Editing a nanobody against an Angustibacter PKD domain-containing protein

Our target is a PKD domain-containing protein from Angustibacter, or possibly one domain of it: MTRALVQRAFRELHFAHPQVHVQPEGNVTLVNLPTYYEVRWPTAGFQPGEVATVRLLGRTVRVRPRAVSYTYRFGDGSRLGPTSDAGGPYPTGRVRHTYERTGDLPVSIEATYTGDYQLGGGNWEPIDVSVPITGDAVTVEVRQARARLEAASR

Our starting nanobody, numbered sequentially along its chain, is: QVQLVESGGGLVQAGGSLRLSCAASGITSSIYHMGWYRQAPGKERELVAGIIVGSGLTYYADSVKGRFTISRDNAKNTVYLQMNSLKPEDTAVYYCAAFLGLNGNKGYWGQGTQVTVSS

The structures here are computed, so every effect on binding is a prediction rather than a measurement.

Trial 1. We begin with H33→K in the nanobody's CDR1 and I52→T in CDR2, and get a large predicted loss. In the starting design, H33 rests against target H14 and I52 against target E12. The variant has no reliable binding pose, so we cannot tell whether the new charge, the smaller side chain at 52, or both are responsible. The starting design remains our baseline.

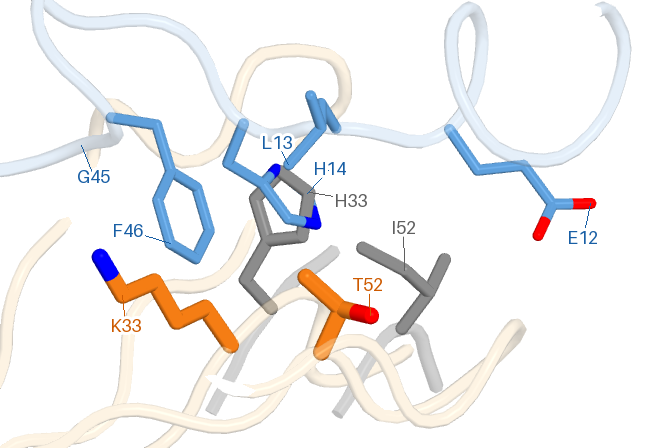
H33→K and I52→T near target E12 and H14, with old side chains in gray, new ones in orange and target residues in blue. Each close-up shows one of several predicted models, with close polar atoms joined by dashes; the description keeps to bonds found in a majority of the models.

Trial 2. With Y59→F in CDR2 and F99→L in CDR3, the nanobody is predicted to bind far worse. Y59 lies against target L13, F46 and V54, while F99 meets target H14 and A44. The edits remove a hydroxyl and an aromatic ring, respectively. Either could matter, but the model cannot place this variant with confidence.

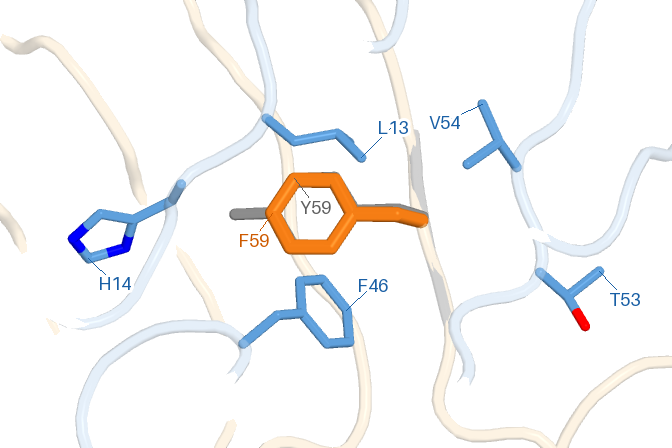
Y59→F near target L13, F46 and V54, with the variant laid onto the earlier design's pose.

Trial 3. Now take H33→R alone, which comes out far behind in the prediction. The compact ring beside target H14 gives way to a long side chain with a broad, charged tip, and no dependable pose emerges. Arginine may be too bulky for this spot, though that is only an inference.

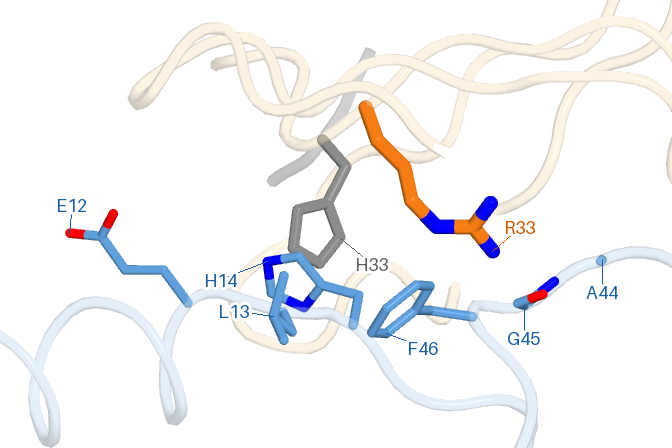
H33→R with target residues including E12, H14 and F46.

Trial 4. Pairing T58→E in CDR2 with N103→R in CDR3 gives a predicted gain. Position 58 keeps its backbone hydrogen bond to target R55 and now also lies against that arginine, bringing an acid near a positive charge. Position 103 keeps its backbone bond to target H17, while the longer arginine bonds to the backbone of target R11 and leans on target I133. Nearby, nanobody Y32 and H33 gain contacts with target H14, although I52 loses touch with target E12. Either edit could be helping, and both enter the baseline.

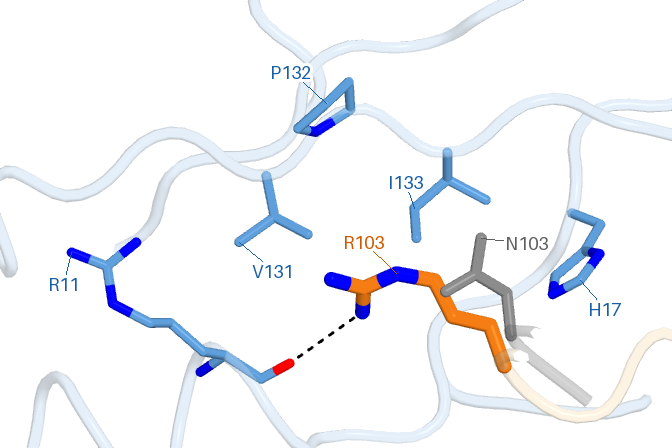
N103→R with target residues including R11, H17 and I133.

Trial 5. Next come F99→Y and G104→S, both in CDR3, and the modelled interaction gets stronger. The tyrosine keeps a ring against target H14 but gives up target A44, and the serine only grazes target H17. The new contacts are in the framework, where nanobody E44 and R45 engage target T43 and L47 meets target G45. Meanwhile, CDR1 loses its recent gains. Perhaps the nanobody seats itself a little differently, but we cannot credit either edit alone. We carry both forward.

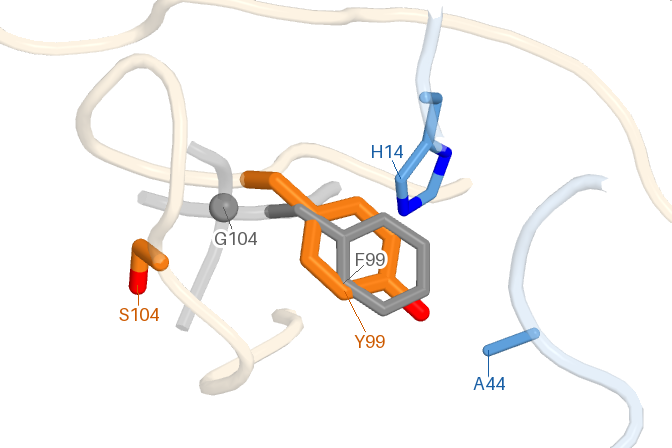
F99→Y and G104→S with target H14 and A44.

Trial 6. For Y32→L in CDR1, the predicted effect is strongly negative. The tyrosine only brushes target E12, and the leucine makes no lasting contact. Elsewhere, nanobody R103 loses a hydrogen bond that it makes to the backbone of target L13 in this baseline. These small changes do not explain so large a setback.

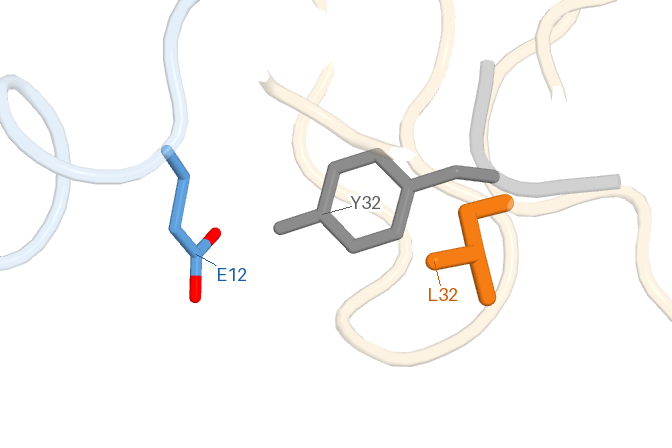
Y32→L beside target E12.

Trial 7. Combining Y59→R with L102→S in CDR3 produces a large predicted loss. In the baseline, Y59 sits among target L13, H14 and F46, and L102 lies against target E12. The variant cannot be placed reliably. A charge in the tyrosine's largely nonpolar surroundings is a plausible cost, as is shortening the leucine, but we cannot separate them.

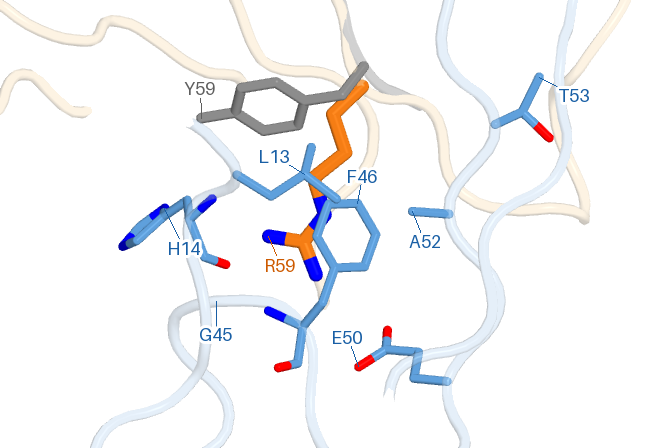
Y59→R near target L13, H14 and F46, with the variant superimposed on the earlier design's pose.

Trial 8. The variant with H33→K and Y99→Q is predicted to bind much worse. Both of the original rings lie against target H14, and both become flexible, polar chains. That may leave the target histidine poorly supported, but without a trustworthy pose, this trial alone cannot assign the blame.

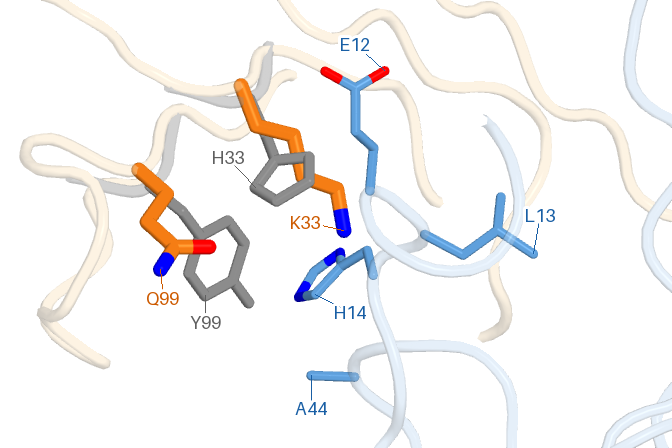
H33→K and Y99→Q around target H14, with the variant laid onto the earlier design's pose.

Trial 9. With E58→R and L102→N, the modelled interaction gets much weaker. In this baseline, E58 forms a salt bridge with target R55. Arginine preserves the backbone hydrogen bond but loses the bridge and the side-chain packing, as we might expect when like charges meet. N102 also fails to hold the leucine's contact with target E12, so both edits may contribute.

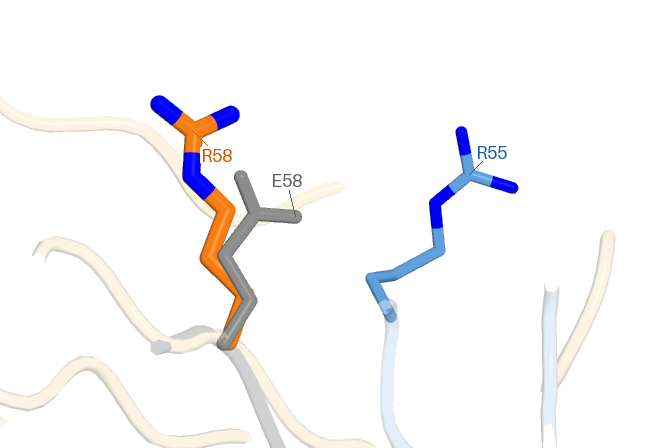
E58→R beside target R55.

Trial 10. E58→D, on its own, comes out behind in the prediction. Aspartate retains the backbone bond, packing and salt bridge with target R55, so the local contacts offer no clear explanation. Next door, nanobody Y59 trades target H14 for target V54. One reading is that the shorter acid reaches its partner only by shifting the surrounding interface. Glutamate stays.

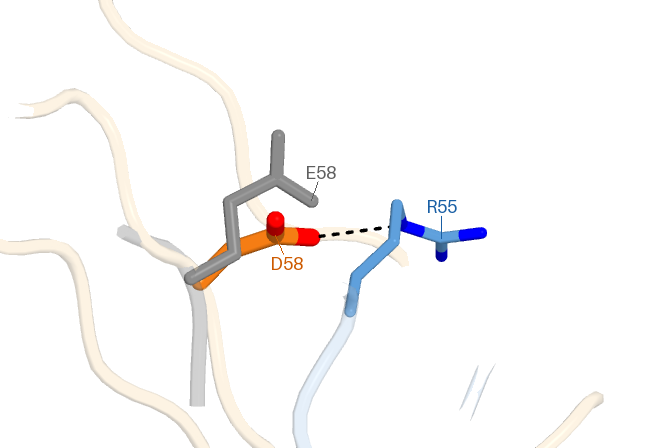
E58→D beside target R55.

Trial 11. Here E58→T restores the starting residue alongside L102→Y, and the predicted effect is sharply negative. Threonine keeps only the backbone bond to target R55. The tyrosine exchanges packing against target E12 for a hydrogen bond to the backbone of target R11. Losing the salt bridge probably hurts, although the larger ring at 102 could share the responsibility.

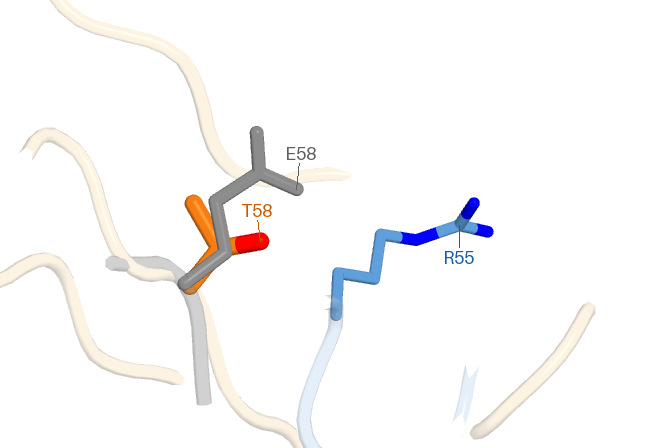
E58→T beside target R55.

Trial 12. Y59→H together with R103→L brings a heavy predicted loss. Histidine offers a smaller, more polar ring to target L13, H14 and F46, and leucine's side chain cannot donate arginine's hydrogen bonds to the target backbone at R11 and L13. Both explanations are tentative, because the model finds no convincing pose.

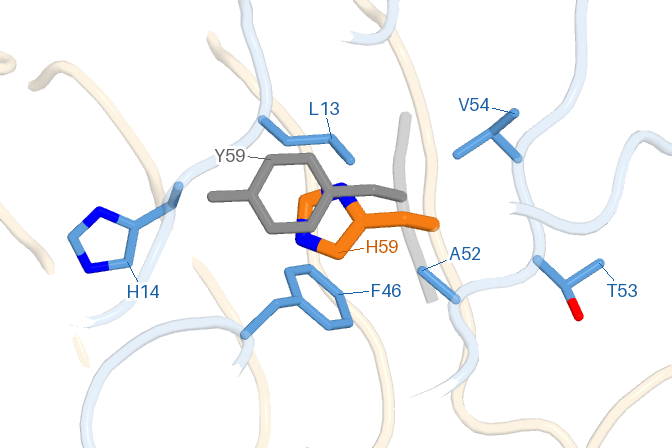
Y59→H with target residues including L13, H14 and F46.

Trial 13. With Y32→W, predicted binding is essentially unchanged. Tryptophan bonds to the backbone of target E12 and rests against target H14, which also gains a hydrogen bond from nanobody H33. In exchange, nanobody Y59, L102 and R103 lose contacts with target H14, E12 and L13, respectively. The changes appear to cancel, and the baseline keeps tyrosine. Set beside the leucine result, this suggests that an aromatic ring matters at 32.

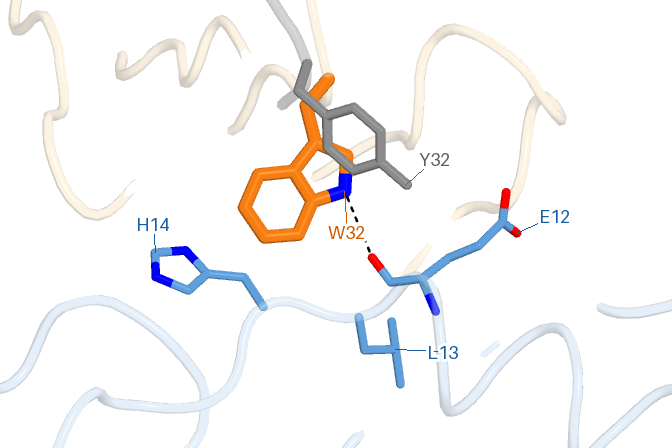
Y32→W with target E12, L13 and H14.

Trial 14. Now H33→K appears alone, and it comes out ahead in the prediction. Where histidine rests against target H14, lysine hydrogen-bonds to it. Nanobody Y32 gains a bond to target E12, E44 bonds to the backbone of target T43, and L47 reaches target H14, although Y37 and R103 lose bonds to the target backbone at G45 and L13. Lysine's slim, flexible donor may suit this space, and it joins the baseline. Trial 8 differs from this variant only by Y99→Q, which implicates the glutamine there. Trial 1 is harder to read, since it includes I52→T and lacks the edits adopted since.

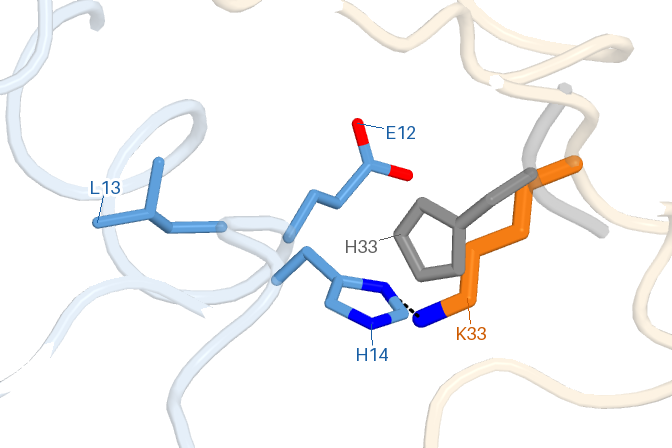
H33→K with target E12, L13 and H14.

Trial 15. With S55→T in CDR2 and N105→L in CDR3, the nanobody is predicted to bind far worse. Serine hydrogen-bonds to target E12, whereas threonine hardly reaches it despite keeping a hydroxyl. Leucine retains asparagine's packing against target H17 but loses both its packing and its hydrogen bond with target D136. Each edit takes a polar partner away from a target acid, which may explain the result. Neither is kept.

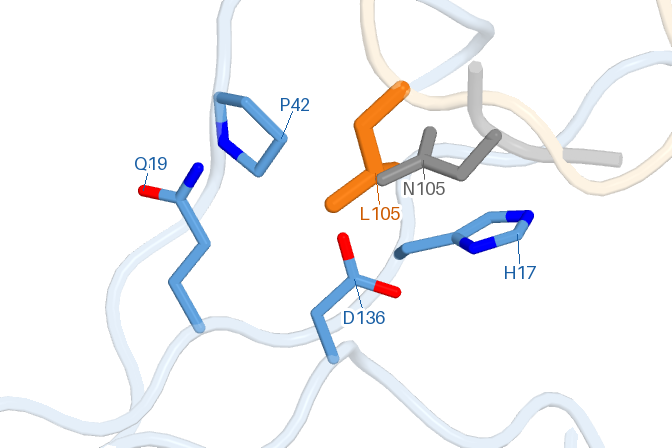
N105→L with target residues including H17 and D136.

The best design overall comes from trial 14 and is predicted to bind far better than the starting nanobody. It carries H33→K, T58→E, F99→Y, N103→R and G104→S.

Its sequence is: QVQLVESGGGLVQAGGSLRLSCAASGITSSIYKMGWYRQAPGKERELVAGIIVGSGLEYYADSVKGRFTISRDNAKNTVYLQMNSLKPEDTAVYYCAAYLGLRSNKGYWGQGTQVTVSS

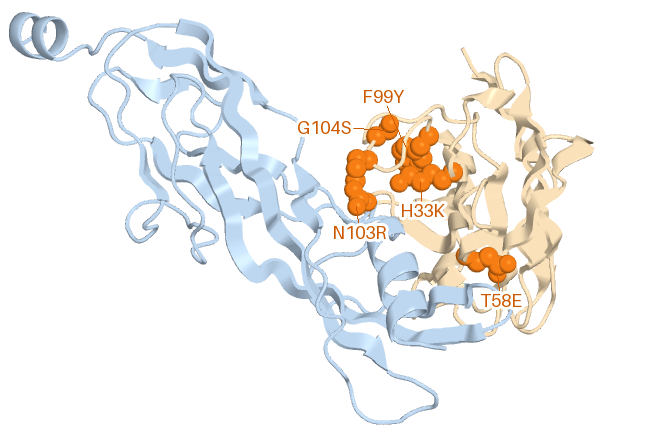
The whole final complex, with the target in pale blue, the nanobody in pale orange and the side chains that differ from the start as orange spheres.

So what does this target want from a binder? Around target H14, the predictions favor tyrosines at nanobody positions 59 and 99, with Y59 also covering target L13 and F46, and in that setting a lysine at 33 for hydrogen bonding. Opposite target R55, they favor glutamate at 58, where length seems to matter as well as charge. Position 32 appears to need an aromatic ring, either tyrosine or tryptophan.

On the less direct evidence of paired edits, they favor arginine at 103, reaching target R11 and I133, and small hydrogen-bonding residues at 55 and 105, facing target E12 and D136. The same evidence supports keeping the nonpolar I52 and L102 against target E12. Nanobody L57 and the framework residues Y37, E44, R45, L47, Y60 and D62 also carry the modelled interface, though no trial tests them.

The predictions argue against leucine at 32, aspartate at 58, glutamine at 99 and, at least in the starting design, arginine at 33. Every variant that replaces Y59 or L102, or removes the acid at 58, also falls far behind in the prediction, but each includes a second edit, so those warnings are less certain.